Scientist: What surface of the target does this antibody Fv cover?

Colleague: Mostly strands of a DUF424 domain-containing protein from unclassified Candidatus Bathyarchaeota, along with adjoining loops and helices. Hydrophobic side chains there mix with histidines and charged groups. Every structure and outcome here is a computed prediction, not a measurement.

Scientist: The target sequence is: MSEVYLRTSKHGRDTLVAVCDAELLGQTLKGGRVPFKVSEEFYKGIPGNIEEAIEAMHHATICNLVGKRIVEAAIDKKLVHSKAVIYFGDTPHAQIVKL

The starting binder, numbered sequentially along each chain, is: VH: QITLKESGPTLVKPTQTLTLTCTFSGFSLSEYVVVMSWIRQPPGKALEWLASIYLDDGYANNPSLKSRLTVTKDTSKNQVVLTMTNMDPVDTATYYCARLTYGGQGVYLFDIWGQGTLVTVSS VL: DIQMTQSPSSLSTSVGDRVTITCRASQDIFFALAWYQQKPGKAPKLLIYAADNLQSGVASRFSGSGSGTDFTFTISSLQPEDVATYFCQQTLVRPYTFGQGTKLEIK

A model of the two together, with the target as the first chain:
């Protein structure tokens, strides 16, 4: 059973890694400033586990994460500062832009 | 109420270094996932993103300006400072500071802008 | 870098008319597009973000649509106070880039 969906794409000099907790794909998250759609065109890449997503994030210049599993793991690995997290109800979301 | 105000010289000679200060109120850099940014607009031309400074003192600048730009912050004074070396007449523009905030869904947006300050570079 | 191209570069129309401005990105930016209004001598004001979300406090006559590379900004019924230059911007990747602007005037 996959834990996440992981999508890697290149945009100029940036490598974008988009990760969502698997059960969130296709949902519209509420409870934030505006509704947040976990769109398949942005997040539906390959199914994977947290360890694979963390490895992909190390090679990315931009990371976009949605879901408790991936965001908590990224905080544990110090890839995301906890103050950078936005919440939609209980669901965390973060985007990291590496220098 | 959130406000941003740019200050610094309005006239600079070619080759000189420009230093602009953005003073803000109504929020703290340590409290929010907020990025302070510098944007300029030459007369009659498009806006150009210059640089942003992040919570952890990292900053990114527009690669077209390479190492000419430095951005620093002073959290005790609620200030962000842009330094731009080797000024040239083509750098004549209105310089804005702006708050870059994350709107979700992969979108950053400049939600609060200062009034801007015109900097003229001429001999 | 991602180039943002607006059309038209200027537009003159009448109060009450529907206004449409387009913006094209040189590569896929999904929905990572914002629209700004700038009146002469003033800083830009954010109107639309994430392609189609209206910023708080912005009049409902403004709207946006599109995704990928092609985006549209619409004023459903032009008002006198809408005379301004309008810019699109992508924020998917650095450098963040702006369209060249569309100057809107009333006949």
């Amino acid at each position: 059973m996959s834990e996440v969906y992981l999508r890697t794409s290149k945009h100029g000099r940036d490598t974008l890694v988009a990760v969502c907790d698997a059960e969130l794909l296709g949902q519209t998250l509420k409870g934030g400033r505006v509704p947040f759609k976990v769109s398949e065109e942005f997040y539906k890449g390959i199914p994977g586990n947290i360890e694979e997503a963390i490895e992909a994030m190390h090679h990315a210049t931009i990371c976009n994460l949605v879901g408790k599993r991936i965001v908590e793991a990224a905080i544990d690995k110090k890839l995301v500062h906890s103050k950078a997290v936005i919440y939609f109800g209980d669901t965390p979301h973060a985007q990291i832009v590496k220098l | 109420q959130i406000t941003l105000k740019e200050s610094g010289p309005t006239l600079v000679k070619p080759t000189q270094t420009l230093t602009l200060t953005c003073t803000f109120s109504g929020f703290s850099l340590s409290e929010y996932v907020v990025v302070m940014s510098w944007i300029r607009q030459p007369p009659g031309k498009a806006l150009e993103w210059l640089a942003s400074i992040y919570l952890d003192d990292g900053y990114a600048n527009n690669p077209s300006l390479k190492s000419r730009l430095t951005v620093t912050k002073d959290t005790s004074k609620n200030q962000v400072v842009l330094t731009m070396t080797n000024m040239d007449p083509v750098d004549t523009a209105t310089y804005y500071c702006a708050r870059l905030t994350y709107g979700g869904q992969g979108v950053y947006l400049f939600d609060i802008w200062g009034q801007g300050t015109l900097v003229t570079v001429s001999s | 870098d991602i180039q943002m191209t607006q059309s038209p570069s200027s537009l003159s129309t009448s109060v009450g008319d529907r206004v449409t401005i387009t913006c094209r990105a040189s590569q896929d930016i999904f929905f990572a597009l914002a629209w700004y209004q700038q009146k002469p001598g003033k800083a830009p004001k954010l109107l639309i973000y994430a392609a189609d979300n209206l910023q708080s406090g912005v009049a409902s006559r403004f709207s946006g649509s599109g995704s990928g590379t092609d985006f549209t900004f619409t004023i459903s019924s032009l008002q006198p106070e809408d005379v301004a230059t309008y810019f699109c911007q992508q924020t998917l990747v650095r450098p963040y880039t702006f369209g060249q602007g569309t100057k809107l005037e009333i006949k």

Which way does binding move with heavy-chain Gln105 to Gly?

Colleague: Upward: predicted binding improves. In CDR-H3, glutamine lies against target Phe36 and hydrogen-bonds to the Pro35 backbone. Glycine instead bonds through its backbone to target His93, and its flexibility may help the loop settle. This variant becomes the incumbent, the design on which the next replacement is made.

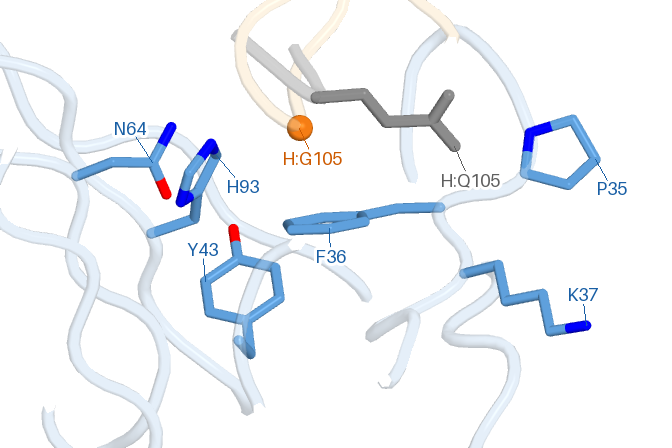
Heavy-chain Gln105 to Gly, with the old side chain gray, the new residue orange, and target residues including Pro35, Phe36 and His93 blue. The close-ups each come from a single predicted structure, whose polar contacts are dashed; the text counts only contacts that most of the models share.

Scientist: Suppose heavy-chain Gly103 to Leu is present. Is this a poorer binder?

Colleague: No, a better one is predicted. Glycine only grazes target Val34 and Phe88, whereas leucine rests against Arg33 and Val34, plausibly burying more nonpolar surface between CDR-H3 and that target loop. Leucine is carried forward.

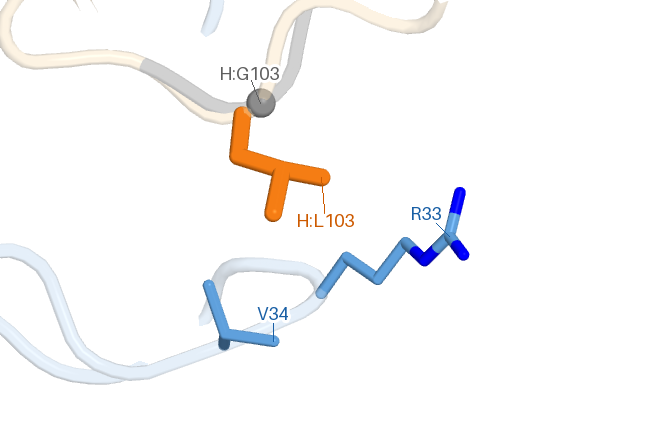
Heavy-chain Gly103 to Leu beside target Arg33 and Val34.

Scientist: What's the verdict on heavy-chain Tyr102 to Gln with Gly104 to Met?

Colleague: Unfavourable, with much weaker predicted binding. Tyrosine hydrogen-bonds to target Asn64, His93 and Gln95 while lying against Ile86, His93 and Gln95. Glutamine retains only the packing with Ile86 and Gln95. Methionine presses on target Phe36, which glycine merely skims. Losing tyrosine's network is a likely cost, though the two replacements aren't separated. Neither is kept.

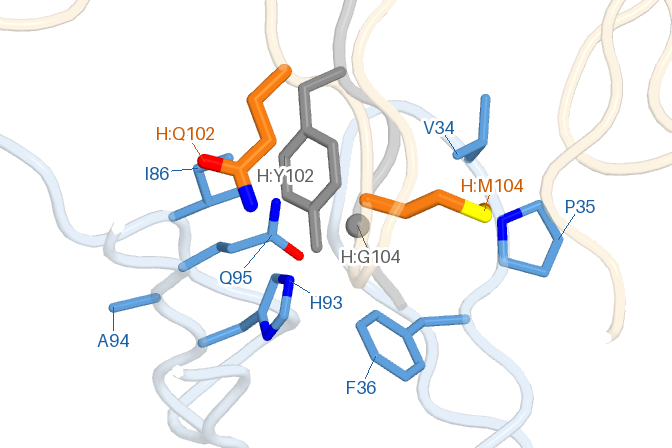
Heavy-chain Tyr102 to Gln and Gly104 to Met near target Phe36, Ile86, His93 and Gln95.

Scientist: Would heavy-chain Tyr59 to Thr bind more weakly than the incumbent, or more strongly?

Colleague: Probably neither; the predictions are roughly equal. Both residues only brush target Leu99 from CDR-H2, so the ring seems to add little. Tyrosine stays.

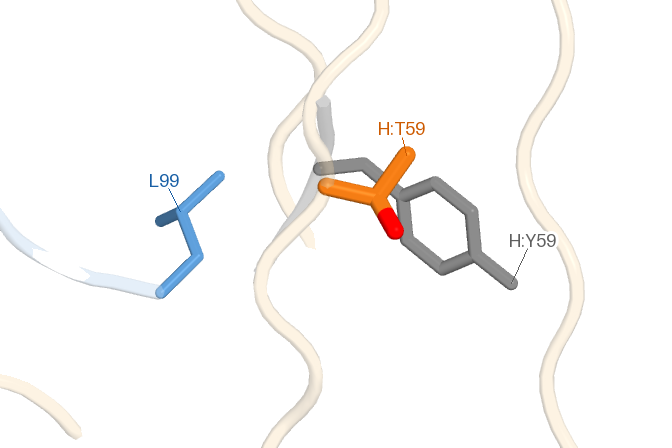
Heavy-chain Tyr59 to Thr near target Leu99.

Scientist: Is the heavy-chain Ala60 to Asn variant worse at binding than the incumbent?

Colleague: Yes, it is predicted to be worse. This CDR-H2 asparagine makes fuller contact with target Leu99 than alanine does, and light-chain Arg94 gains a salt bridge to target Asp14, but heavy-chain Val33 leaves target Ile86. These mixed changes don't clearly explain the decline. Alanine remains.

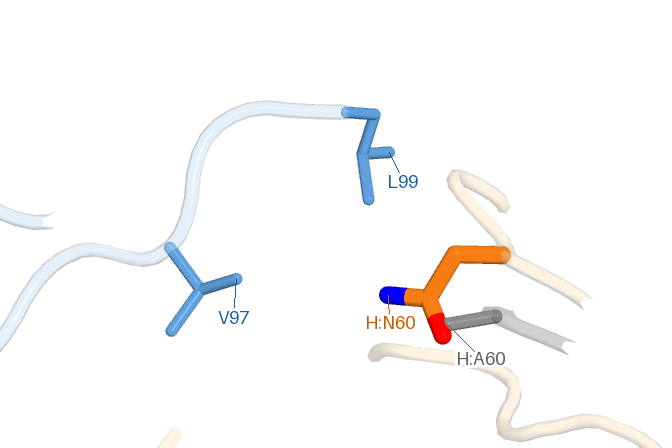
Heavy-chain Ala60 to Asn near target Val97 and Leu99.

Scientist: In which direction does binding go with heavy-chain Gly105 to Gln plus light-chain Arg94 to Gln?

Colleague: Downward: modelled binding deteriorates. Heavy-chain Gln105 regains target Phe36 and keeps the backbone bond to His93, so that bond doesn't require glycine. In CDR-L3, glutamine loses arginine's hydrogen bond to the target Lys98 backbone. The result fits glycine's earlier advantage, but either replacement could contribute, and both are dropped.

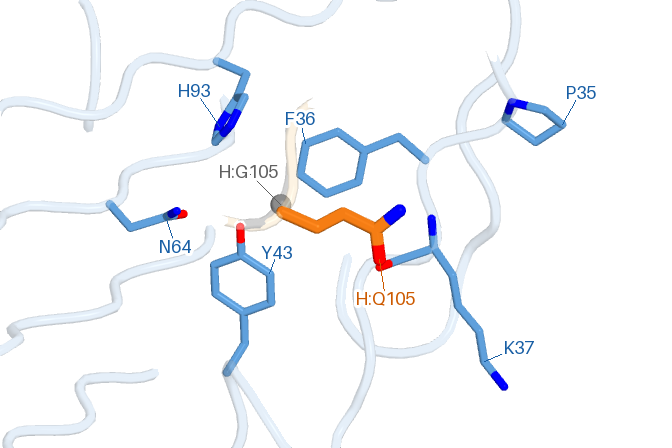
Heavy-chain Gly105 to Gln near target Phe36 and His93.

Scientist: Would light-chain Asp28 to Tyr make a poorer binder?

Colleague: Yes, a far poorer one, by prediction. This CDR-L1 aspartate bonds through its backbone to target His11. Tyrosine finds no lasting contact, and the binder shifts on the target. A small, charged residue may support the loop shape that presents this backbone. Aspartate stays.

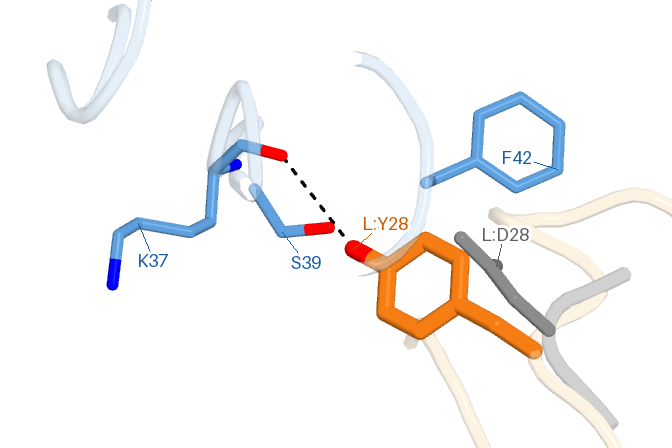
Light-chain Asp28 to Tyr, with the old binder laid onto the new pose, near target Lys37, Ser39 and Phe42.

Scientist: What's the verdict on light-chain Tyr49 to Ser?

Colleague: Unfavourable: computed binding is far weaker. This framework tyrosine just reaches target Val34, and serine falls short. Light-chain Phe30 also loses target Arg7, and light-chain Val93 loses target His11. Those indirect losses suggest that the ring braces the binding loops. It is retained.

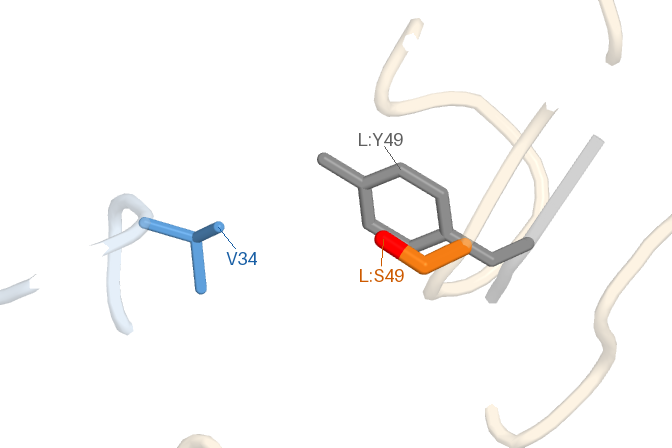
Light-chain Tyr49 to Ser near target Val34.

Scientist: Would heavy-chain Thr101 to Leu with light-chain Arg94 to Tyr give weaker binding, or stronger?

Colleague: Stronger, the prediction says. Leucine, like threonine, only grazes target Arg33. Tyrosine trades arginine's bond to the target Lys98 backbone for glancing contacts with Asp14, Val97 and Leu99, while light-chain Phe30 gains target Leu16. The contacts offer little explanation, and neither replacement can take sole credit. Both join the incumbent.

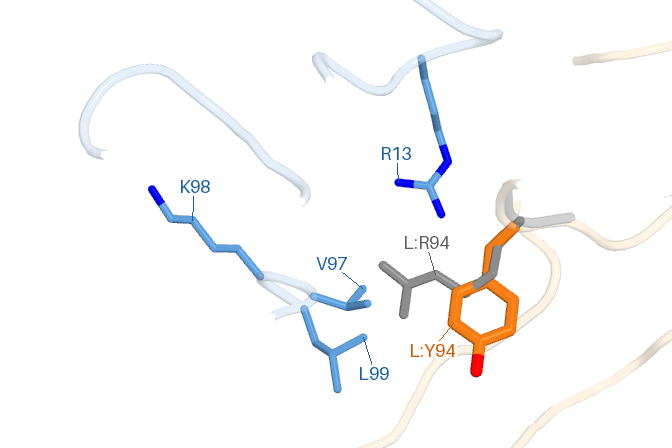
Light-chain Arg94 to Tyr near target Val97, Lys98 and Leu99.

Scientist: Does heavy-chain Tyr32 to Gly bind worse than the incumbent?

Colleague: Yes, it is expected to bind worse. The CDR-H1 ring covers Ala84 on a target helix, and glycine has no side chain to fill that space. The lost nonpolar contact probably matters, and tyrosine stays.

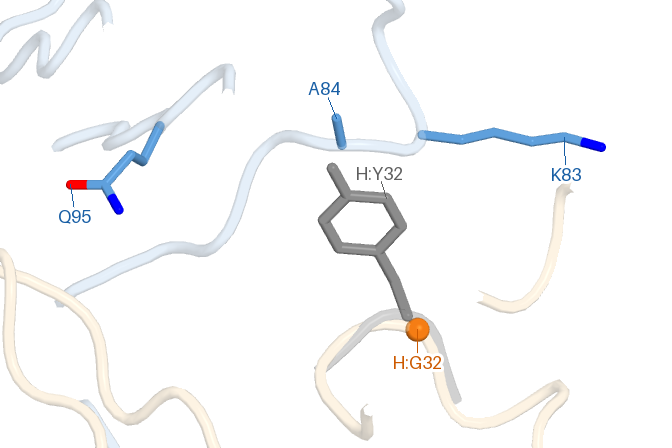
Heavy-chain Tyr32 to Gly near target Lys83, Ala84 and Gln95.

Scientist: On this incumbent, which way does heavy-chain Tyr59 to Thr move binding?

Colleague: Neither way appreciably, as modelled. Both residues again sit at the fringe of target Leu99, with little contact to lose. The incumbent stands.

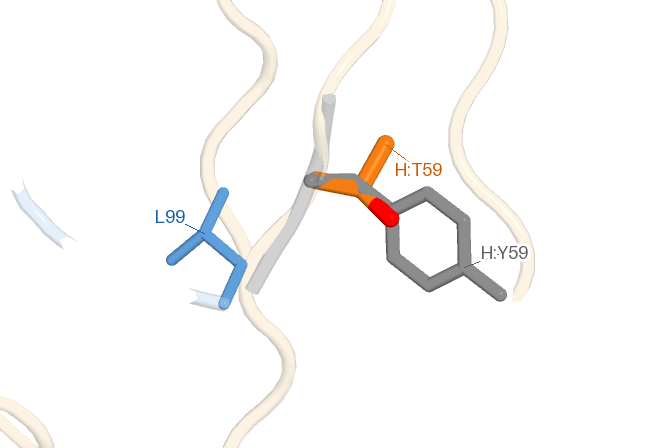
Heavy-chain Tyr59 to Thr beside target Leu99.

Scientist: Suppose heavy-chain Tyr59 to Arg comes with light-chain Val93 to Ala. Is the binder poorer?

Colleague: Yes, it is predicted to be much poorer. Arginine skims target Leu99 as tyrosine does, and alanine keeps valine's contacts with target His11 and Asp14. Light-chain Phe30 loses target Leu16, though contacts appear elsewhere. Thinner packing or the added charge could be responsible, but the contacts don't settle it. Neither is kept.

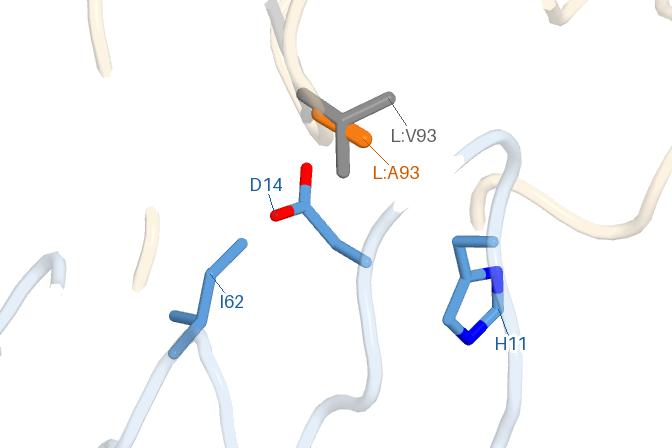
Light-chain Val93 to Ala near target His11, Asp14 and Ile62.

Scientist: What's the verdict on heavy-chain Ser30 to Asp?

Colleague: Neutral. Predicted binding is about the same. Neither residue engages the target steadily from this CDR-H1 position, so the new charge apparently has no partner there. Serine remains.

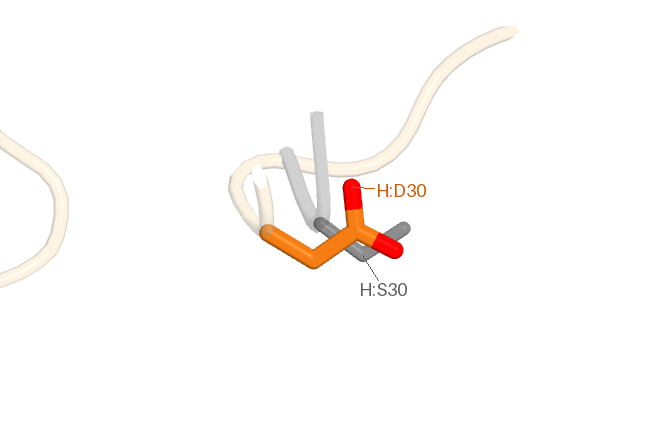
Heavy-chain Ser30 to Asp, with no target residue close enough to draw.

Scientist: Would light-chain Tyr49 to Ile weaken binding or strengthen it?

Colleague: Weaken it greatly, according to the prediction. Isoleucine meets target Val34 more fully than tyrosine does, but heavy-chain Leu103 loses that same partner. Together with the serine variant, this suggests that tyrosine gives structural support that hydrophobicity alone can't supply. Isoleucine is discarded.

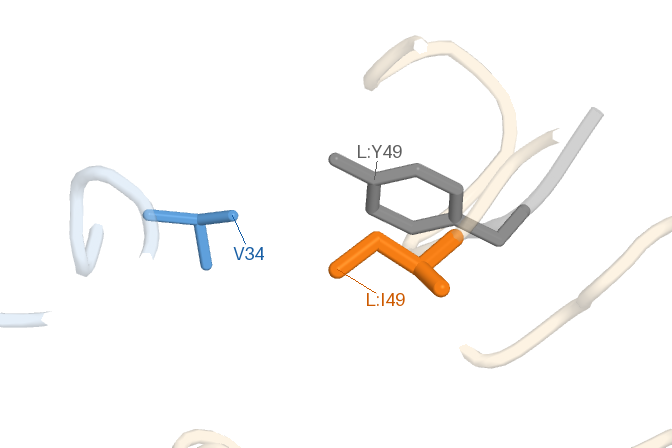
Light-chain Tyr49 to Ile near target Val34.

Scientist: Is light-chain Thr91 to Ser worse at binding than the incumbent?

Colleague: Yes, computed binding is worse. Neither residue holds a target contact, but CDR-L3 rearranges its grip: light-chain Val93 loses target His11, while light-chain Tyr94 settles against target Val97 and Leu99. Threonine's methyl group may help position the loop, and threonine stays.

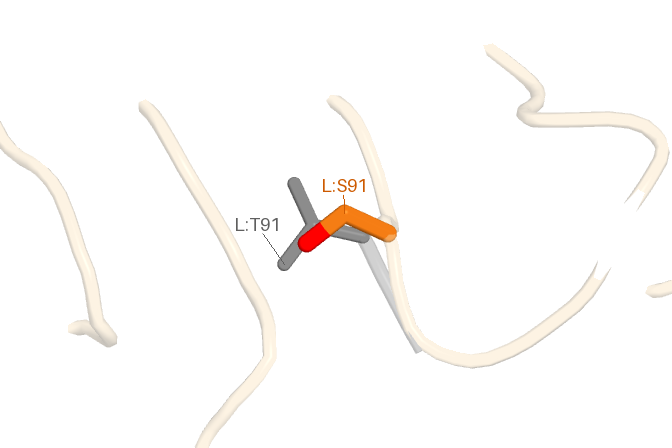
Light-chain Thr91 to Ser, with no target residue close enough to draw.

Scientist: Which design is best overall?

Colleague: The one combining heavy-chain Thr101 to Leu, Gly103 to Leu and Gln105 to Gly with light-chain Arg94 to Tyr. It is predicted to bind far better than the start, with a confidently modelled interface. Its sequence is: VH: QITLKESGPTLVKPTQTLTLTCTFSGFSLSEYVVVMSWIRQPPGKALEWLASIYLDDGYANNPSLKSRLTVTKDTSKNQVVLTMTNMDPVDTATYYCARLLYLGGGVYLFDIWGQGTLVTVSS VL: DIQMTQSPSSLSTSVGDRVTITCRASQDIFFALAWYQQKPGKAPKLLIYAADNLQSGVASRFSGSGSGTDFTFTISSLQPEDVATYFCQQTLVYPYTFGQGTKLEIK

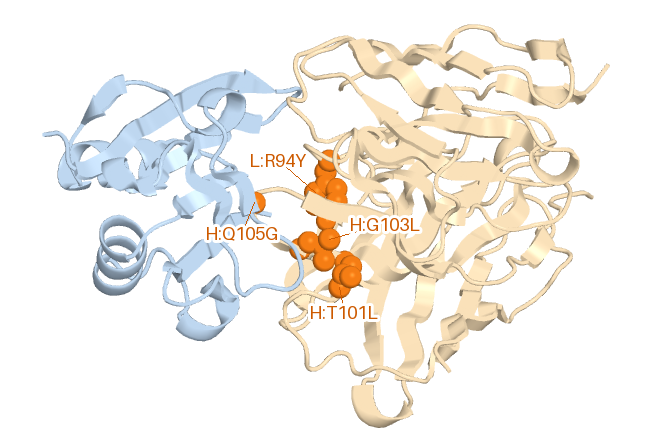
The whole final complex, with the target pale blue, the binder pale orange, and side chains that differ from the start as orange spheres.

Scientist: What does this target want from a binder?

Colleague: In the heavy chain, the predictions favour a hydrogen-bonding aromatic, Tyr102, against target His93 and Gln95, hydrophobic Leu103 against target Val34, and glycine at 105. Heavy-chain Tyr32 and Tyr54 cover target Ala84 and Leu99. In the light chain, the Phe30 ring spans target Arg7, His11, Leu16, Glu41 and Phe42, while light-chain Asp28, Leu92 and Val93 gather around target His11. Heavy-chain Leu101 and light-chain Tyr94 are supported only as a pair.

The predictions argue against stripping the ring from heavy-chain 32 or placing asparagine at heavy-chain 60, tyrosine at light-chain 28, serine or isoleucine at light-chain 49, or serine at light-chain 91. Heavy-chain 30 tolerates aspartate and 59 tolerates threonine, but sparse target contact alone doesn't make a position safe to change.